Client: My starting design is a nanobody against a putative pterin-4-alpha-carbinolamine dehydratase from Synechococcus. How does it sit?

Target: MARLLNDSELKELPSILPGWQVQDGKIKRTWRFNDFSEAFAFMVRVAMAAEQLGHHPDWSNSWNKVSIELVCHDLGGISDLDINLAKQINQICP

Nanobody: QVQLQESGGGSVQAGGSLTLSCAASGYTFNVSTMGWFRQAPGKENEGVAAISDDGGSTTYADSVKGRFTISRDNAKDTVYLRMNSLKPEDTAIYYCASSLFKSFPRESFSYWGQGTQVTVSS

Structure prediction before any mutation:
Amino acid sequence: MARLLNDSELKELPSILPGWQVQDGKIKRTWRFNDFSEAFAFMVRVAMAAEQLGHHPDWSNSWNKVSIELVCHDLGGISDLDINLAKQINQICP
Amino acid sequence: QVQLQESGGGSVQAGGSLTLSCAASGYTFNVSTMGWFRQAPGKENEGVAAISDDGGSTTYADSVKGRFTISRDNAKDTVYLRMNSLKPEDTAIYYCASSLFKSFPRESFSYWGQGTQVTVSS
Repeated sequence: MARLLNDSELKELPSILPGWQVQDGKIKRTWRFNDFSEAFAFMVRVAMAAEQLGHHPDWSNSWNKVSIELVCHDLGGISDLDINLAKQINQICP
Repeated sequence: QVQLQESGGGSVQAGGSLTLSCAASGYTFNVSTMGWFRQAPGKENEGVAAISDDGGSTTYADSVKGRFTISRDNAKDTVYLRMNSLKPEDTAIYYCASSLFKSFPRESFSYWGQGTQVTVSS
């Protein structure tokens, strides 16, 4: 079950999620790869992690650029599922 | 789905030893703080031990220091609690828990196992 982060957990985000920014009530990060094939391969690995977790990103891709936003729409904020997926994404591509 | 499964509980005489195991799946274990909690009959759930994601930091309740050891094997996605010199007051249901955060407050542990019973007879 997803739950919203409390204030102390929100303060930990820079430490536990390097590269992600808190903006507009969401966590966001952008990657640039060498080419489209590398960007797409990254997206495929993220998709597998998201499906296994049961929590999915709002994302876009243009050529070698992938932008990912995470939020729990049902709860209206940043949830523990968003953090879990973000950590898995960082494992895929630091 | 995140799942934690404890094992290794049972009955033992006072002064004996047990080792609990907790197998994790469905998330990135090697970047998660792991903890053991226990609940004795009629008492509040209390923290027993916790270990950082890389194993470099551990903390213990005063009542178990010197007797219990928490460790982890990130290759097997498993955390352990070795319990030596067991006392009747250690009788409780022991829960494995996982946190996505580095700090150890109980409210930050989001994923919990079902628990394993440890009974220590005098």

Consultant: All structures and binding outcomes here come from computation, not measurement. Numbering is sequential along each chain, without an antibody scheme.

The nanobody lies across a mostly helical surface. In CDR1, T28 rests on target Q88, N30 hydrogen-bonds to Q91, and V31 meets K87 and Q91. In CDR3, L100 lies against target D80, I83, N84 and K87, and F101 against L5, E9, E12 and I16. Nanobody K102 and S103 hydrogen-bond to target E12, S108 to E9, and Y111 to N84.

Client: What does F101->T + S103->R do? Both are in CDR3, where the ring covers target L5 and I16 and the serine bonds to E12.

Consultant: Predicted binding is far weaker, with no reliable pose. Threonine probably cannot fill the ring's space, and arginine may be too bulky despite the nearby acid.

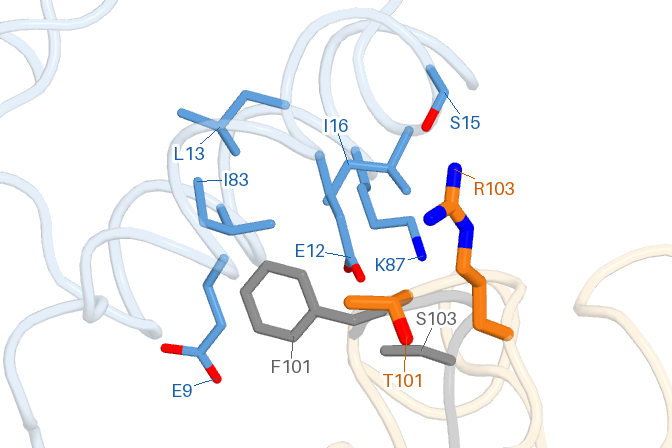
F101->T + S103->R near target E9, E12 and I16, with old side chains gray, new ones orange and target residues blue. The close-ups each come from a single predicted structure, whose polar contacts are dashed; only those that persist from model to model count as bonds in the text.

Client: And F101->M + S103->Y, replacing the same ring and the same partner of target E12?

Consultant: Predicted affinity falls steeply, and the placement is again uncertain. Methionine is hydrophobic but lacks a flat face, while tyrosine may crowd the loop. Either could be responsible.

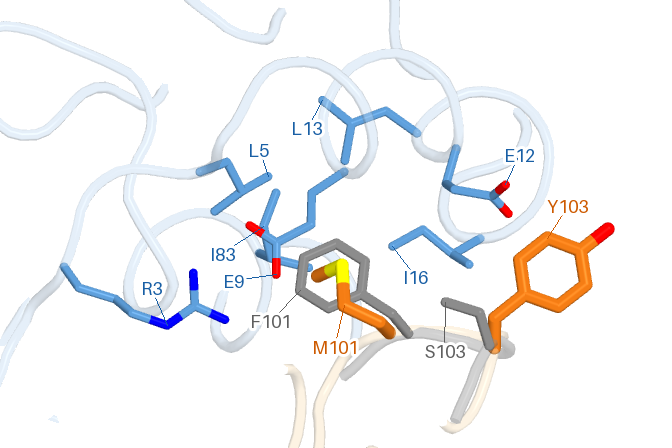
F101->M + S103->Y beside target L5, E12 and I16.

Client: What about N30->D + K102->R? The asparagine bonds to target Q91, while the lysine leans on I16 and binds E12 through its backbone.

Consultant: Predicted binding is essentially unchanged. D30 only grazes Q91, and R102 keeps the lysine's contacts, plausibly because both have a long hydrocarbon stem and the bond uses the main chain. The starting design stays.

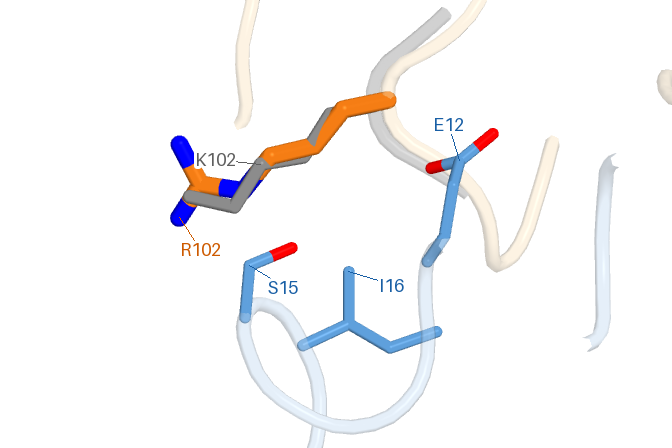
K102->R near target E12, S15 and I16.

Client: Suppose the mutant is N30->D + S32->Y, in CDR1. N30 has its bond to target Q91, and S32 has no lasting contact.

Consultant: The modelled interaction gets stronger, making this the best design so far. The pose shifts: Y32 hydrogen-bonds to target N84 as Y111 lets go, and the D30 backbone bonds to Q91. Nanobody V31 also gains target Q88, and D53 in CDR2 forms a salt bridge with K87. Tyrosine's reach is a plausible cause, since D30 brought no gain alongside R102, but Y32 is not tested alone.

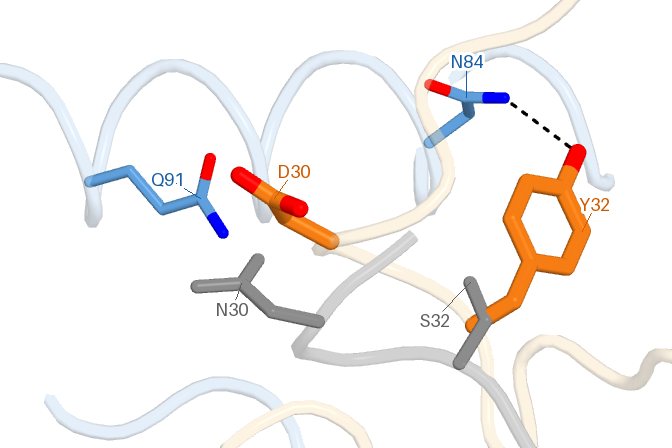
N30->D + S32->Y with target N84 and Q91.

Client: Building on that, how does Y32->F + D53->G + S103->E fare? Those residues bind target N84, K87 and E12, respectively.

Consultant: Predicted binding is much weaker, and no convincing complex emerges. Phenylalanine lacks the hydroxyl, glycine lacks the charge, and glutamate would put an acid beside E12. Any of these could hurt.

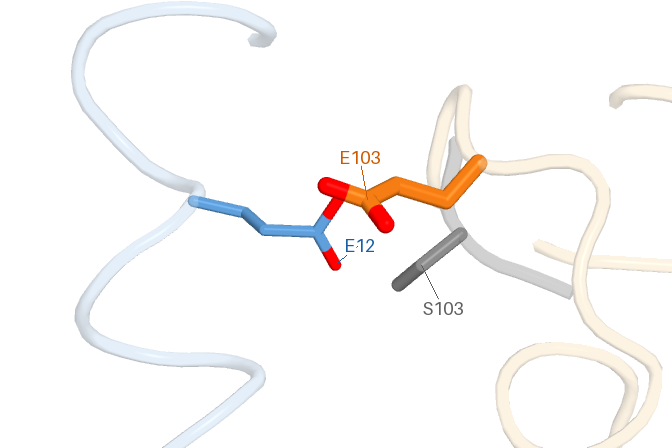
S103->E next to target E12.

Client: Consider L100->D + S103->G + S108->T. The leucine sits on target D80, I83 and N84, S103 bonds to E12, and S108 brushes R3 and E9 in this model.

Consultant: Predicted affinity drops sharply, leaving no dependable pose. A charge between acidic D80 and hydrophobic I83 seems a poor fit, though the other substitutions may contribute.

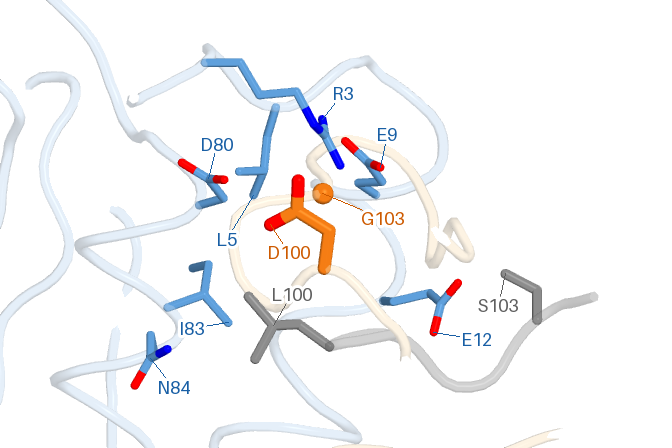
L100->D + S103->G overlaid on the earlier pose, near target E12, D80 and I83.

Client: What happens with D53->K + K102->Y? The aspartate pairs with target K87, and the lysine contacts E12 and I16.

Consultant: The modelled interaction gets far weaker, and the nanobody has no settled position. K53 would face another positive charge, while Y102 removes one from near E12, so both may be unfavorable.

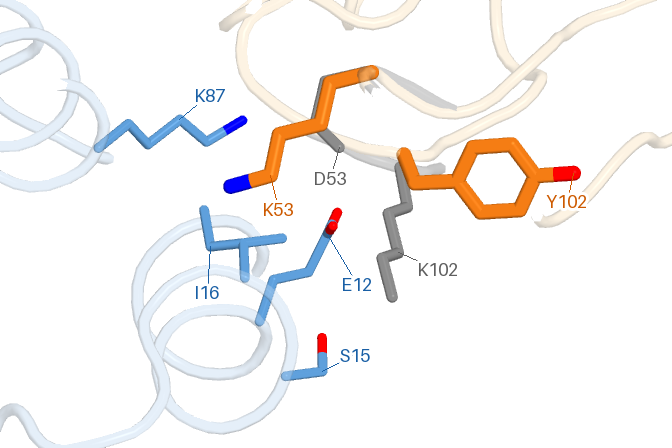
D53->K + K102->Y overlaid on the earlier pose, near target E12, I16 and K87.

Client: How about T28->G + L100->I? The threonine touches target Q88, and the leucine lies against D80, I83 and N84.

Consultant: There is a large fall in predicted affinity, with no trustworthy pose. Glycine leaves nothing to rest on Q88. Isoleucine branches closer to the backbone than leucine, so shape may matter as well as hydrophobicity.

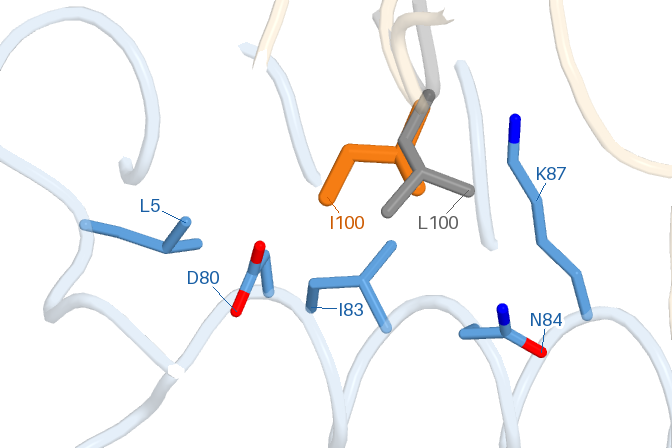
L100->I among target D80, I83, N84 and K87.

Client: And D53->Q + L100->D? Both original residues bind target K87, by a salt bridge and a backbone hydrogen bond.

Consultant: Predicted binding is again much weaker, and the pose is unresolved. Glutamine cannot form the salt bridge, and D100 probably suits the D80 and I83 patch poorly. Both mutants with D100 fare badly, though each has other substitutions.

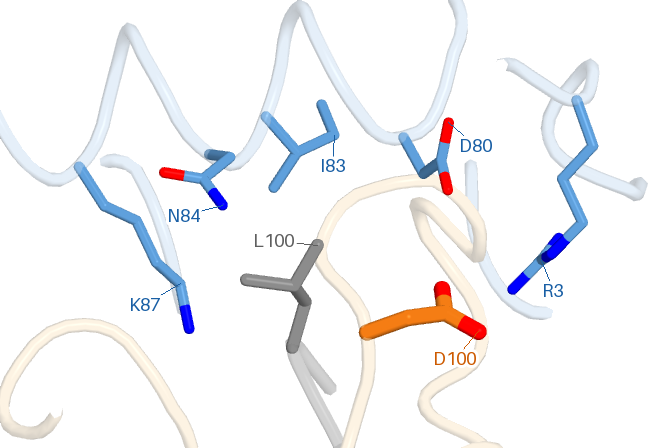
L100->D overlaid on the earlier pose, near target D80, I83 and K87.

Client: What of T28->V + M34->T in CDR1? T28 rests on target Q88, while M34 makes no regular contact.

Consultant: Predicted affinity rises, and this becomes the best design so far. V28 still lies on Q88, and T34 stays off the target. Swapping a hydroxyl for a methyl may improve packing, or T34 may influence the loop from within, but the contacts do not explain the gain.

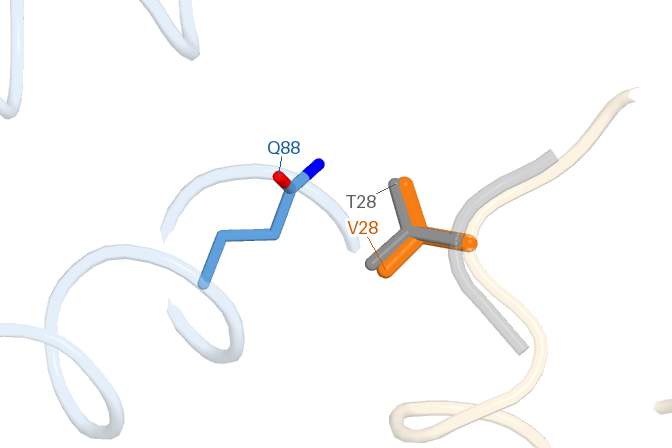
T28->V beside target Q88.

Client: From there, what does V28->I + Y32->S + K102->D give? These touch target Q88, N84, and E12 with I16, in that order.

Consultant: The modelled interaction gets much weaker, with no credible placement. Serine likely falls short of N84, and D102 would bring a negative charge near E12. Isoleucine cannot be judged in that company.

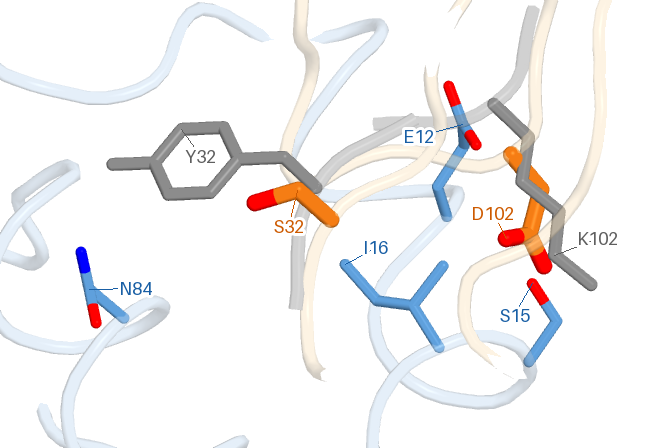
Y32->S + K102->D near target E12, I16 and N84.

Client: Take V28->G + D53->E + S103->V, whose present target partners are Q88, K87 and E12.

Consultant: Predicted binding is far weaker. E53 keeps the salt bridge, but G28 only skims N84 and Q88, and V103 loses E12. Nanobody K102 leaves target I16, and S108 loses a hydrogen bond to E9. New contacts, from nanobody Q1 to target L81 and Y27 to A49 and Q52, do not compensate. The loosened CDR3 may explain much of the loss.

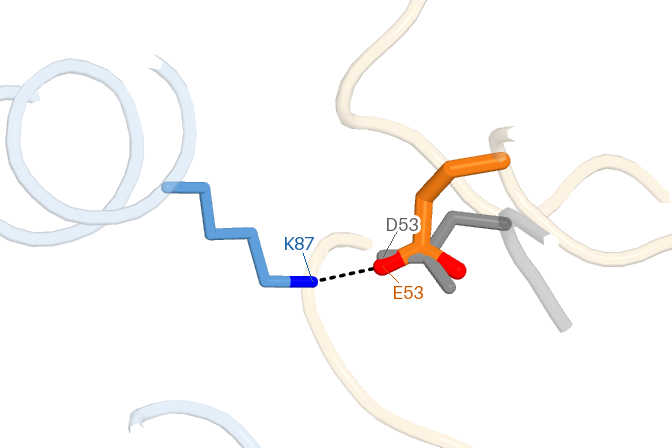
D53->E with target K87.

Client: What about F104->R + E107->Y, further along CDR3? F104 has no persistent contact, and E107 just reaches target R3.

Consultant: Predicted affinity falls. Neither new side chain engages the target, and S108 loses its bond to E9. The effect may be indirect, through the shape of the loop.

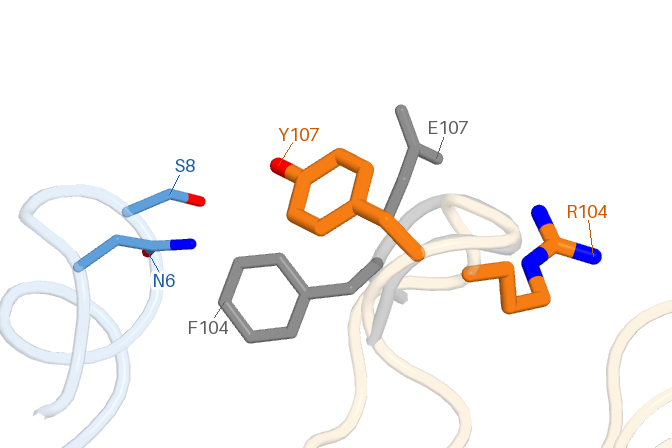
F104->R + E107->Y near target N6 and S8, with the old nanobody overlaid on the new pose.

Client: How does G56->S + P105->D + S108->F do? G56 in CDR2 and P105 in CDR3 make no stable contact, and S108 bonds to target E9.

Consultant: Predicted binding is stronger, so all three carry forward in the best design so far. F108 spreads over target S8, E9 and E12, while S56 and D105 stay clear. S103 loses its side-chain bond to E12 but keeps the backbone one. Ring packing on the helix probably outweighs the lost bonds, although its effect is not isolated.

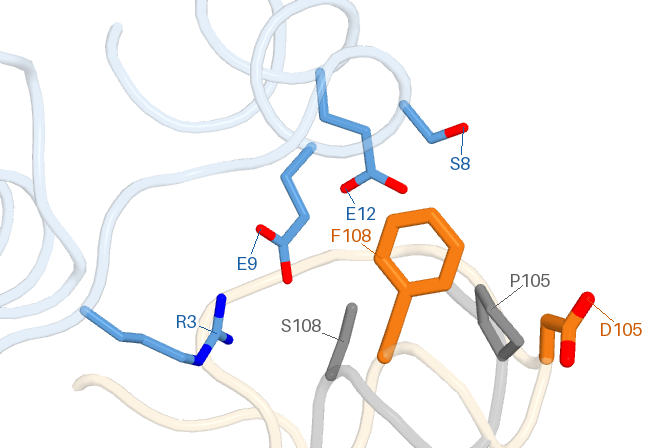
P105->D + S108->F near target S8, E9 and E12.

Client: And F108->Y + S110->V? The ring covers target S8, E9 and E12, and S110 lightly touches R3.

Consultant: The modelled interaction gets weaker. Y108 retains only E9, and V110 makes no lasting contact. The added hydroxyl may push the ring out of place, though valine could share the cost.

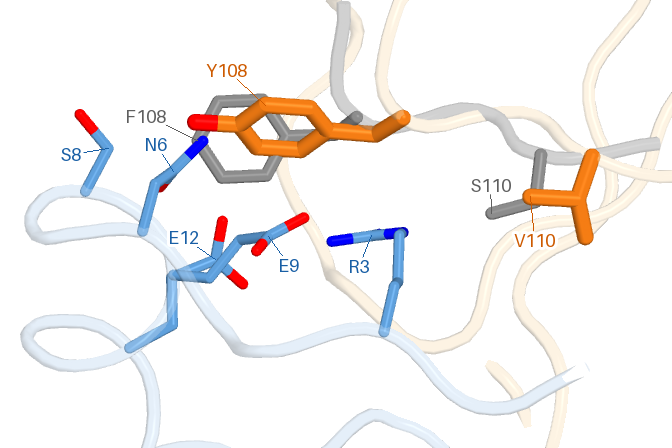
F108->Y + S110->V near target R3, S8, E9 and E12.

Client: What comes of S103->G + S110->T? The S103 backbone bonds to target E12, and S110 grazes R3.

Consultant: Predicted affinity declines. T110 still grazes R3, but G103 loses E12. The K102 backbone also leaves E12, with K102 bonding to the backbone of target S15 instead, and Y32 loses N84. Glycine's flexibility may unsettle the loop.

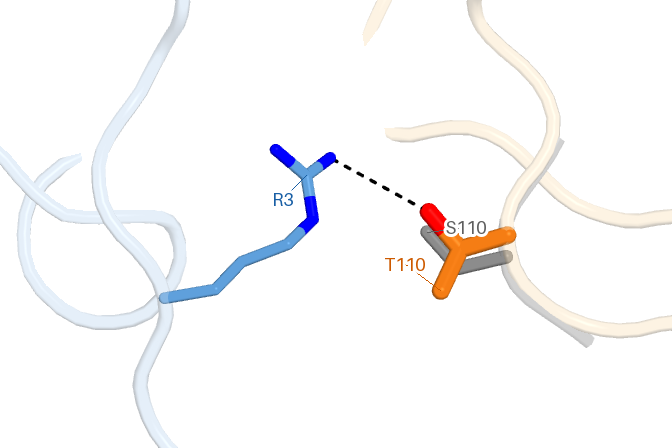
S110->T beside target R3.

Client: Which design is best overall?

Consultant: The one carrying T28->V + N30->D + S32->Y + M34->T + G56->S + P105->D + S108->F. Its predicted binding is far stronger than the starting design's, and its interface is modelled with confidence.

Final sequence: QVQLQESGGGSVQAGGSLTLSCAASGYVFDVYTTGWFRQAPGKENEGVAAISDDGSSTTYADSVKGRFTISRDNAKDTVYLRMNSLKPEDTAIYYCASSLFKSFDREFFSYWGQGTQVTVSS

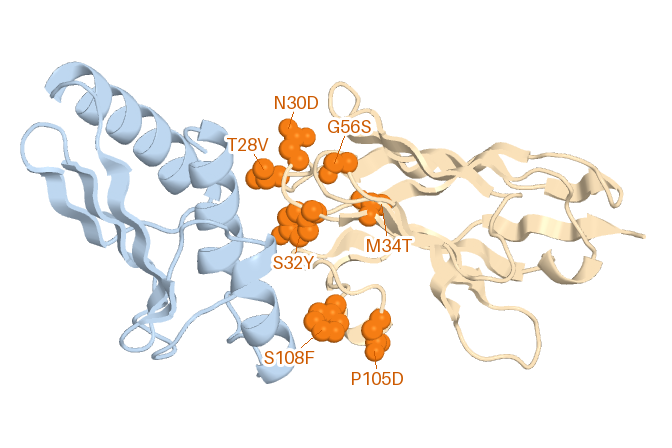
The whole final complex, with the target pale blue, the nanobody pale orange and side chains that differ from the start as orange spheres.

Client: So what does this target want from a binder?

Consultant: The predictions favor hydrophobic packing across its helices, supported by polar bonds. In CDR3, that means leucine at 100 against target D80, I83 and N84, phenylalanine at 101 over L5 and I16, and phenylalanine at 108 along S8, E9 and E12. A long, positive lysine or arginine suits 102 and serine suits 103, both offering their backbones to target E12.

In CDR1, the favored residues are valine at 28 on target Q88, valine at 31 on K87 and Q88, and tyrosine at 32 reaching N84, with the backbone at 30 bonding to Q91. CDR2 supplies an acid at 53 for target K87.

The predictions disfavor acids at 100, 102 or 103, losing the negative charge at 53, glycine at 28 or 103, bulky residues at 103, and replacing either phenylalanine at 101 or 108. Because every mutant combines substitutions, each single-position preference remains an inference.